Mutating a helical minibinder against a NIPSNAP family protein

The target is a NIPSNAP family protein from Pseudonocardiaceae, or possibly one domain of it: MNAVQFRRYVIKPGAMADFLEWWRRIVPVREEHDFSLLFALQLPAVNEFVSAWRYSGPLSERERAYYADPRRRALAEESHRWAVRYAAAHGDPSPIAQTVEAGFTDGVEVRDAVAVHHFRTPVDGEDPGAVHSLA

The starting binder has three helices: SEEERERFLRQYQRIAAEVYEELVERNPNPSPDMLELINAMKQVLLMLIESALKPELTAEEFRENARLVYDAAQRQIDEVRERERRERRGGGR

The two are predicted to dock like this:
């Protein structure tokens, strides 16, 4: 049985190109830990990047092994060095980002094993634009 | 204002529903793997709505991003469809 993890990154202003070069190198490392990339894309109007990953089995164990991988640790060090340079270039006295994943971002949202909800046809008196998923 | 926020939200929801329904209509009788991608696209559209409210994107800007999500999902669905077609020809026959 497969599950899906969604990741949404809020990219620092001007960081998208550097983030994408860094992220491309993440992909093969993560795939060796039994994640499969379903798709990924940048959302220019909001300066965000989204990915969807298929996985099977225990998520915590897979993520623990992934983050312990020396290649992943090296990439994390690169993102930290990038964040230090970015902060210096922008006059920021605090180079450490508050994001969990990478120094290229101002935030990360992760959703694991997301349930799929159908859009429904509005009923009389309901807002015809209501397309929220139903839990 | 809360009225403006609700108006933007309704516009985004309508556009997202139109784009999602287009993907569903273009891909009838999806295999389990294709259905997974259709459902993943829906979730990304819901996340996009949340993102668009903070900078309050115009309807055109939102539609552009929603179309990018559609195009990415459709590309992956097409690749899955072709892979499954080859597997039936080479493996099941």
């Amino acid at each position: 049985m497969n599950a899906v993890q969604f990741r949404r990154y809020v990219i620092k202003p001007g960081a998208m190109a550097d983030f994408l070069e860094w992220w491309r190198r993440i992909v093969p490392v993560r795939e060796e830990h039994d994640f499969s990339l379903l798709f990924a894309l940048q959302l220019p109007a909001v300066n965000e990047f989204v990915s969807a990953w298929r996985y099977s089995g225990p998520l915590s164990e897979r993520e623990r092994a992934y983050y312990a991988d020396p290649r992943r640790r090296a990439l994390a060090e690169e993102s930290h060095r990038w964040a230090v340079r970015y902060a210096a270039a922008h006059g920021d006295p605090s180079p450490i980002a508050q994001t969990v994943e990478a120094g290229f971002t101002d935030g990360v949202e992760v959703r694991d094993a997301v349930a799929v909800h159908h859009f429904r046809t509005p009923v009389d008196g309901e807002d015809p634009g209501a397309v929220h998923s139903l839990a | 204002s809360e009225e403006e926020r609700e108006r933007f939200l309704r516009q985004y929801q309508r556009i997202a529903a139109e784009v999602y329904e287009e993907l569903v209509e273009r891909n009838p009788n999806p295999s389990p793997d294709m259905l997974e991608l259709i459902n993943a696209m829906k979730q990304v559209l819901l996340m996009l709505i949340e993102s668009a409210l903070k900078p309050e994107l115009t309807a055109e800007e939102f539609r552009e991003n929603a179309r990018l999500v559609y195009d990415a999902a459709q590309r992956q669905i097409d690749e899955v469809r072709e892979r499954e077609r080859r597997e039936r020809r080479g493996g099941g026959r």

The site is a face of the target's strands and the loops around it. Hydrophobic target residues, including V4, F6, L38, F39, L41 and L43, lie beside the charged R8, E48, R54, E109 and R111. The starting binder meets this surface mainly with its second and third helices.

All structures here are computed, and every change in binding reflects how a prediction rates the variant's interface, with nothing measured. Each trial mutates the parent sequence, the best binder so far, and is compared with it.

The first trial, K42Y/L57Q/N65E, ranks worse. In the parent, binder K42 has no stable contact, loop residue L57 rests on target A45 and V46, and N65 lies against target L43. The variant has no reliable placement on the target. Putting polar or charged groups by these hydrophobic residues may be costly, but the three mutations cannot be separated.

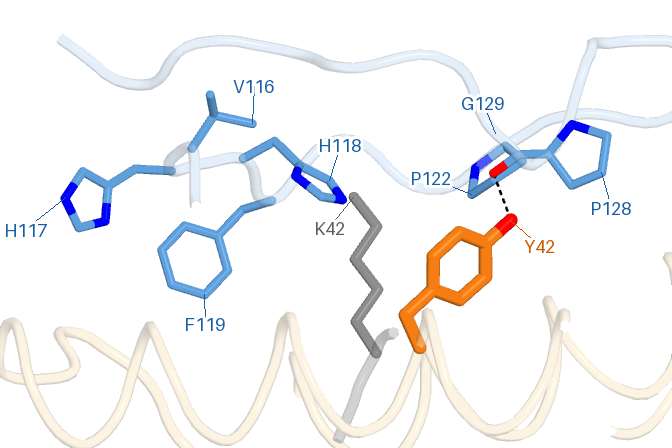
K42Y near target V116, H117 and F119, with the old side chain gray, the new one orange and the target's residues blue. Here and below, any dashes link polar atoms that lie close in one sampled model; the text counts only contacts that most of the models share.

With N65R alone, the modelled interface deteriorates. The binder's asparagine in helix 3 touched target L43, whereas the arginine variant cannot be docked with confidence. A long, charged side chain probably suits this nonpolar spot poorly.

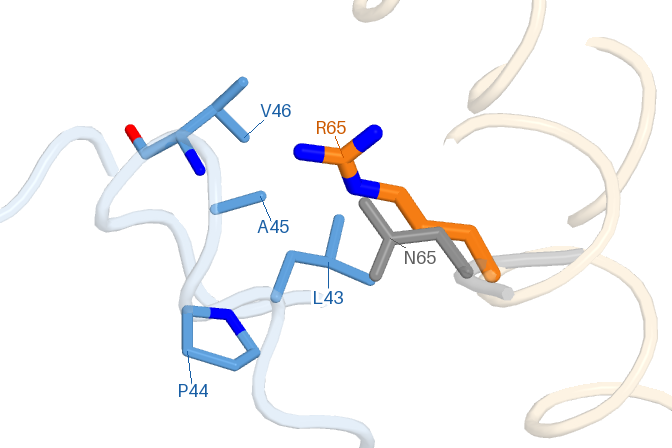
N65R beside target L43, P44, A45 and V46.

E50Q ranks about the same as the parent and is not kept. Binder E50, in helix 2, forms a salt bridge with target R111 but also sits near the like-charged E109. Glutamine only grazes R111, and the pose shifts. Removing the charge plausibly gives up an attraction and a repulsion that roughly cancel.

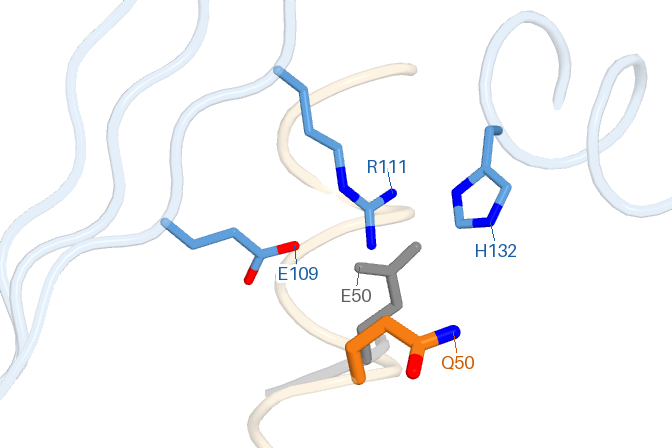
E50Q with target E109, R111 and H132.

Q13P/Y20W/D33L is predicted to bind more weakly. In the binder's first helix, Q13 brushes target G129 and A130, and Y20 has no steady partner. In the second, D33 forms a salt bridge with target R54. No dependable pose emerges for the variant. Leucine cannot make that bridge, and proline tends to break helices, so either could be responsible.

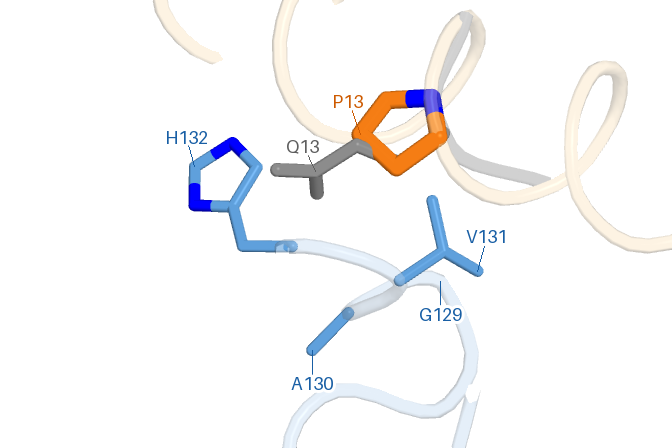
Q13P near target G129, A130 and V131, with the variant laid onto the earlier design's pose.

The next trial, A40Y/K42W/L46V, ranks worse. Binder A40 sits against target F6 and F39, while K42 and L46 contribute little contact. The variant's position is uncertain. Tyrosine may be too large for the alanine's place, though this trial does not isolate it.

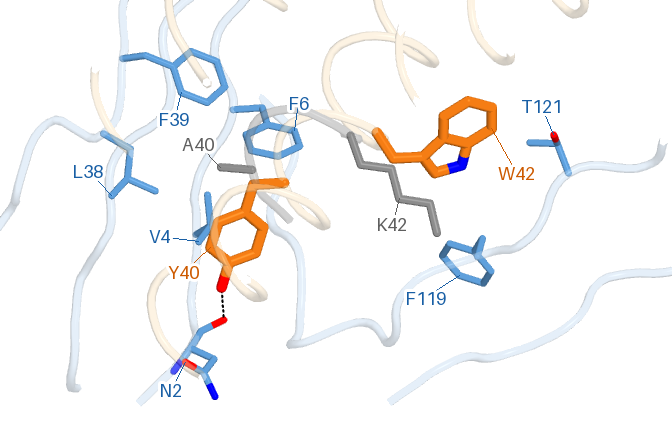
A40Y and K42W with target V4, F6, F39 and F119.

With V44G/N65Q, the modelled interface improves greatly. Binder V44 lay against target F6, F39 and V50, and glycine hardly reaches F6. Binder Q65 keeps the contact with target L43, adds A45 and hydrogen-bonds to the A45 backbone. Binder A72 also comes to rest on target F39. Removing the valine may let the helices settle against the strands, and glutamine offers extra reach without a charge, but their shares of the gain are unknown. Both mutations enter the parent sequence.

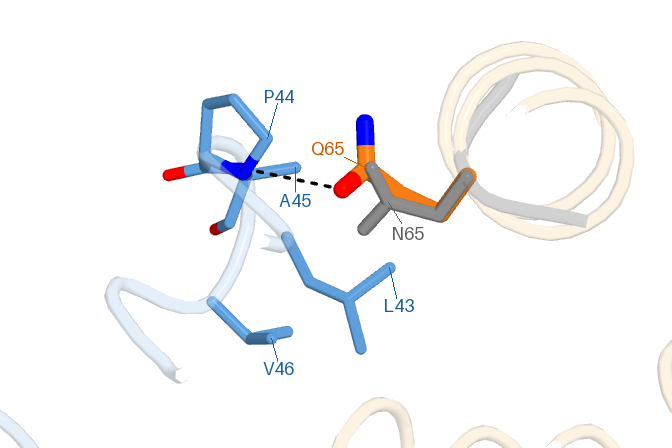
N65Q beside target L43, P44, A45 and V46, with the old binder laid onto the new pose.

Q43L is predicted to bind more tightly still. The binder's glutamine in helix 2 touched target F6, and leucine touches both F6 and A113. A nonpolar side chain probably suits these neighbours better than an amide, which needs hydrogen-bond partners when buried. The pose shifts: binder Q13 gains target P128 and L37 gains F39, while L68 and V69 lose target P44 and L41. The parent now carries V44G/N65Q and Q43L.

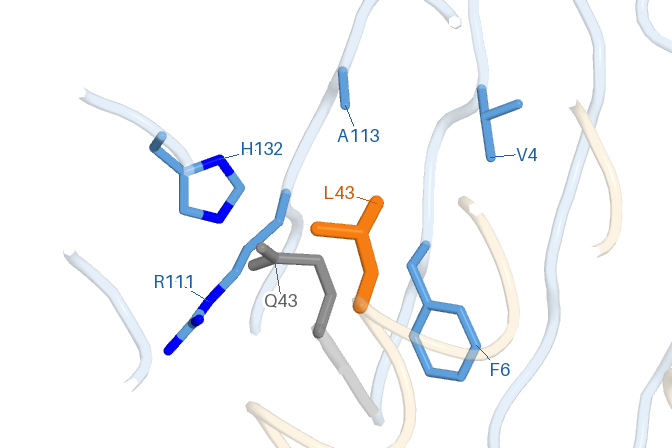
Q43L among target V4, F6, R111 and A113.

E36R/A72S ranks far worse. Binder E36 hydrogen-bonds to target N2, leans on V4 and forms a salt bridge with R54, while binder A72 lies against target F39 and L41. The variant finds no convincing pose. Arginine would put a positive charge beside R54, and serine a hydroxyl on a hydrophobic patch, so both are suspects.

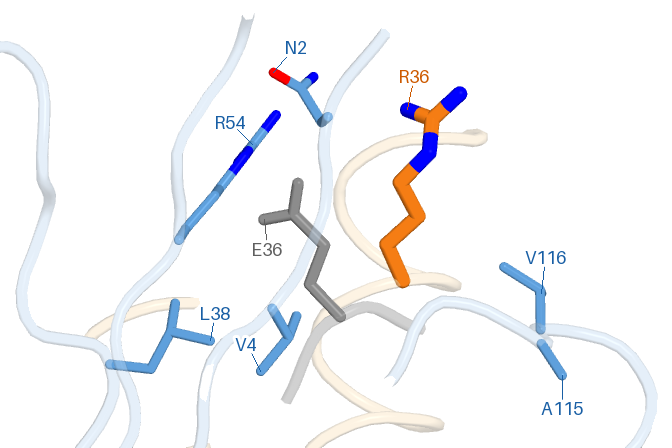
E36R with target N2, V4 and R54.

The modelled interface deteriorates sharply with E36Q/L68I/A72M. The mutations remove the charge that pairs with target R54, reshape binder L68 where it meets target L43, and lengthen the side chain facing target F39 and L41. No new contacts can be trusted, and the loss cannot be assigned to any one change.

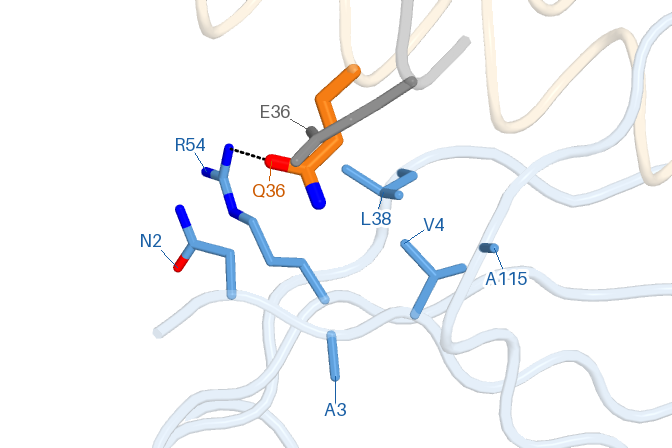
E36Q with target N2, V4 and R54.

A72G is predicted to bind much more weakly. Without the alanine's methyl group, the binder makes only faint contact here with target F39 and L41. The pose shifts, and binder E36 loses its hydrogen bond to target N2 and its contact with V4. That methyl seems to help seat helix 3, and glycine may also make the helix less stable.

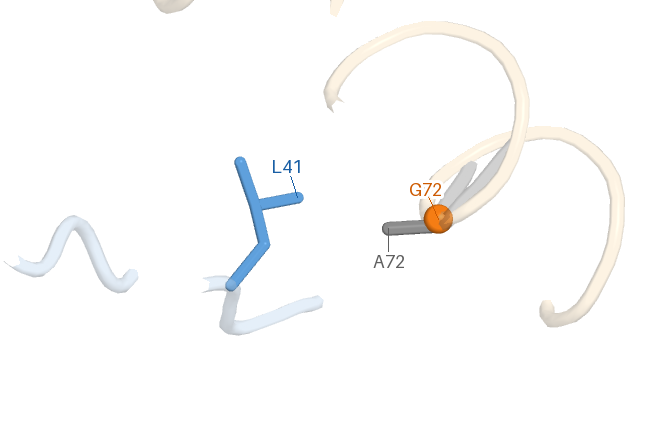
A72G beside target L41, with the old binder laid onto the new pose.

L43V/L46E/Q65N ranks far worse. In the parent, binder L43 reaches target F6 and A113, L46 skims R111, V131 and H132, and Q65 bonds to the A45 backbone. The variant cannot be placed reliably. The shorter valine and asparagine may fall short of their partners, although the new charge at 46 could also matter.

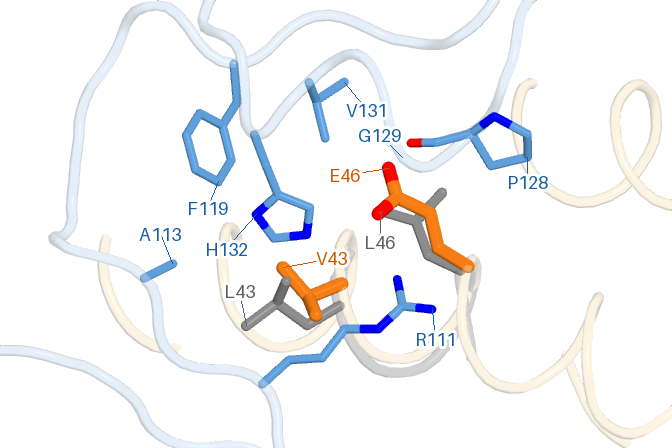
L43V and L46E near target R111, A113, V131 and H132, with the variant laid onto the earlier design's pose.

P55K ranks worse than the parent. At the end of the binder's second helix, proline just brushes target V46, whereas lysine lies against it. Elsewhere binder Q13 loses target P128. The local contact grows, so the contacts do not clearly explain the decline.

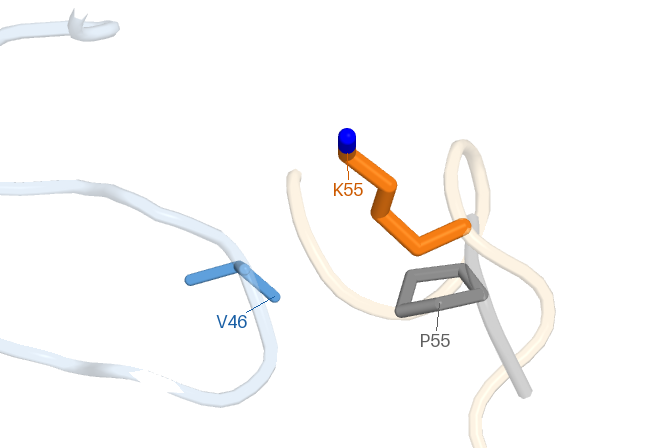
P55K beside target V46.

With L37F, the modelled interface deteriorates markedly. The binder's leucine in helix 2 touches target L38 and F39, but phenylalanine keeps only L38. Binder A73 also loses F39 and E36 loses V4, while a new hydrogen bond from the binder's M47 backbone to target R8 does not compensate. The rigid ring probably fits less well than leucine beside F39.

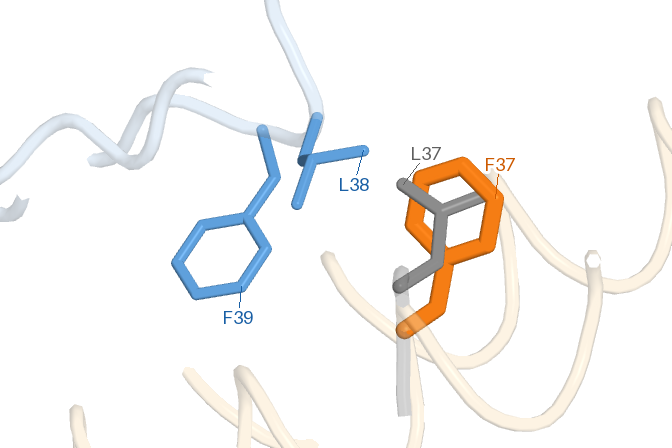
L37F against target L38 and F39.

A40L is predicted to bind far more weakly. Binder A40 touches target F39, and leucine spreads over V4, L38, F39 and A52. However, the pose shifts, and binder E36 and L37 lose their packing against target R54 and L38. The larger side chain appears to gain its contacts by displacing its helix.

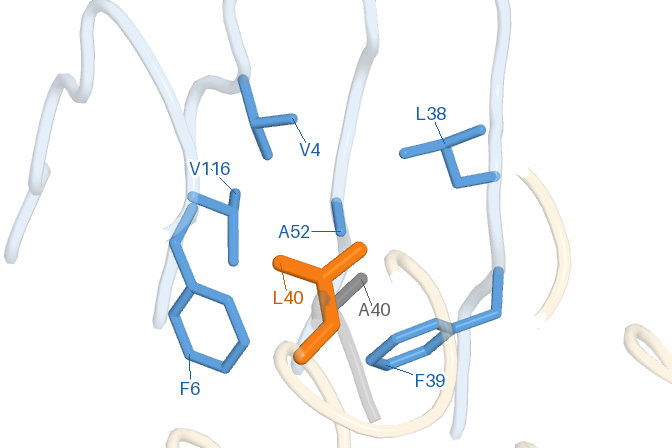
A40L among target V4, L38, F39 and A52.

A40I ranks far worse as well. Isoleucine reaches target V4, F6 and F39, but the binder again moves, with E36 no longer packed against target R54 and L37 parted from F39. Together with leucine and the earlier tyrosine variant, this suggests that position 40 has room only for a small residue.

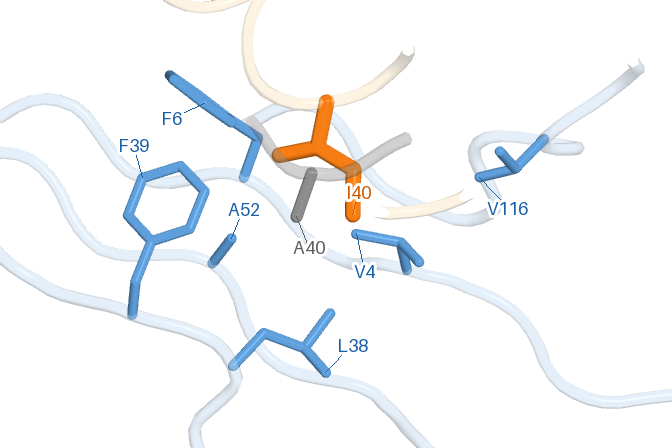
A40I among target V4, F6 and F39.

With N39L/P55K/V69I, the modelled interface improves. Binder N39 only skimmed target V114, A115 and V116, whereas leucine nestles against V4, A113 and A115. Binder I69 rests on target L43, which valine hardly reached, and K55 lies on target V46. The pose shifts, with binder Q76 gaining target F39 and K42 losing F119. Since P55K alone ranked worse, the added hydrophobic packing at 39 or 69 is the likelier source of the gain, though neither is isolated. All three mutations join the parent sequence.

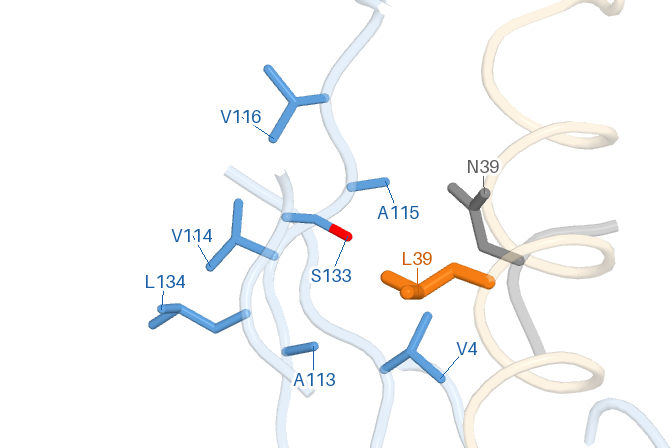
N39L with target V4, A113, A115 and V116.

L39N/L57Y/A72W is predicted to bind much more weakly. It removes the binder leucine that meets target V4, A113 and A115, and places large rings at 57, facing target A45 and V46, and at 72, facing target F39 and L41. The pose becomes uncertain. Lost packing and crowding are both plausible causes.

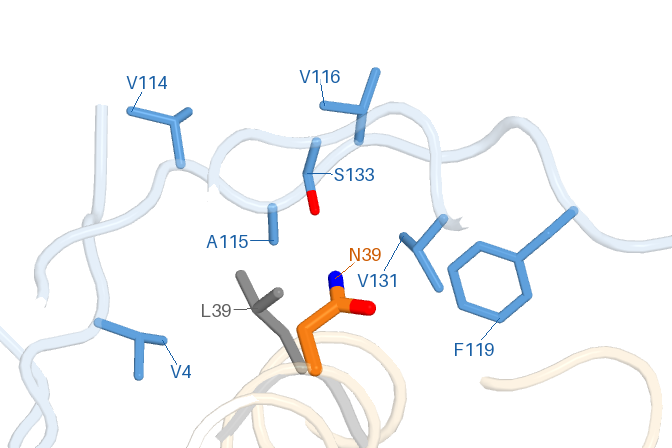
L39N near target V4, A115 and V116, with the variant laid onto the earlier design's pose.

The best design overall carries N39L/Q43L/V44G/P55K/N65Q/V69I. It ranks far better than the start, and its interface is predicted with confidence: SEEERERFLRQYQRIAAEVYEELVERNPNPSPDMLELILAMKLGLLMLIESALKKELTAEEFREQARLIYDAAQRQIDEVRERERRERRGGGR

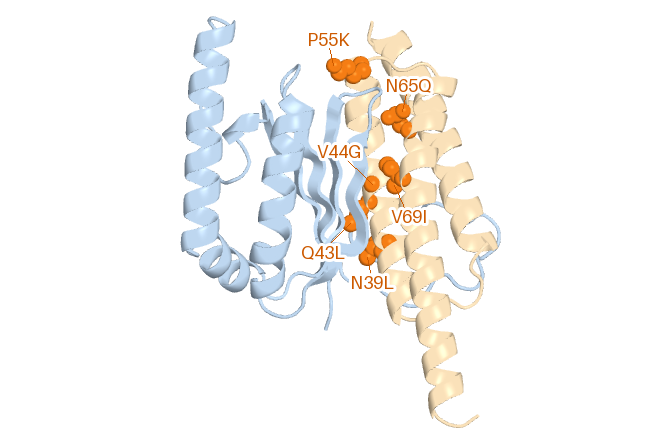
The final complex, with the target pale blue, the binder pale orange and the side chains that differ from the start as orange spheres.

The predictions favor a binder that is small where it faces the target's central aromatic residues and aliphatic around them. That means alanine at binder positions 40 and 72, against target F39, and glycine at 44, although the glycine was tested only together with Q65. Leucine is favored at binder 37, on target L38 and F39, and at 43, on target F6. The best design also sets L39 on target V4, A113 and A115, I69 on target L43, M47 across target F6 and R111, and L57 on target A45 and V46.

At the edges, the favored design pairs binder E36 with target R54 and N2, S51 with target R8 and E48, and the neutral Q65 with the backbone of target A45. The charge at binder 50 seems to matter little. The predictions argue against bulk at 40, phenylalanine at 37 and a charged residue at 65. Every replacement of A72 or E36 also ranks far worse, though only A72G was tried alone. On this surface, extra contacts at one position appear to help only if the rest of the binder stays well seated.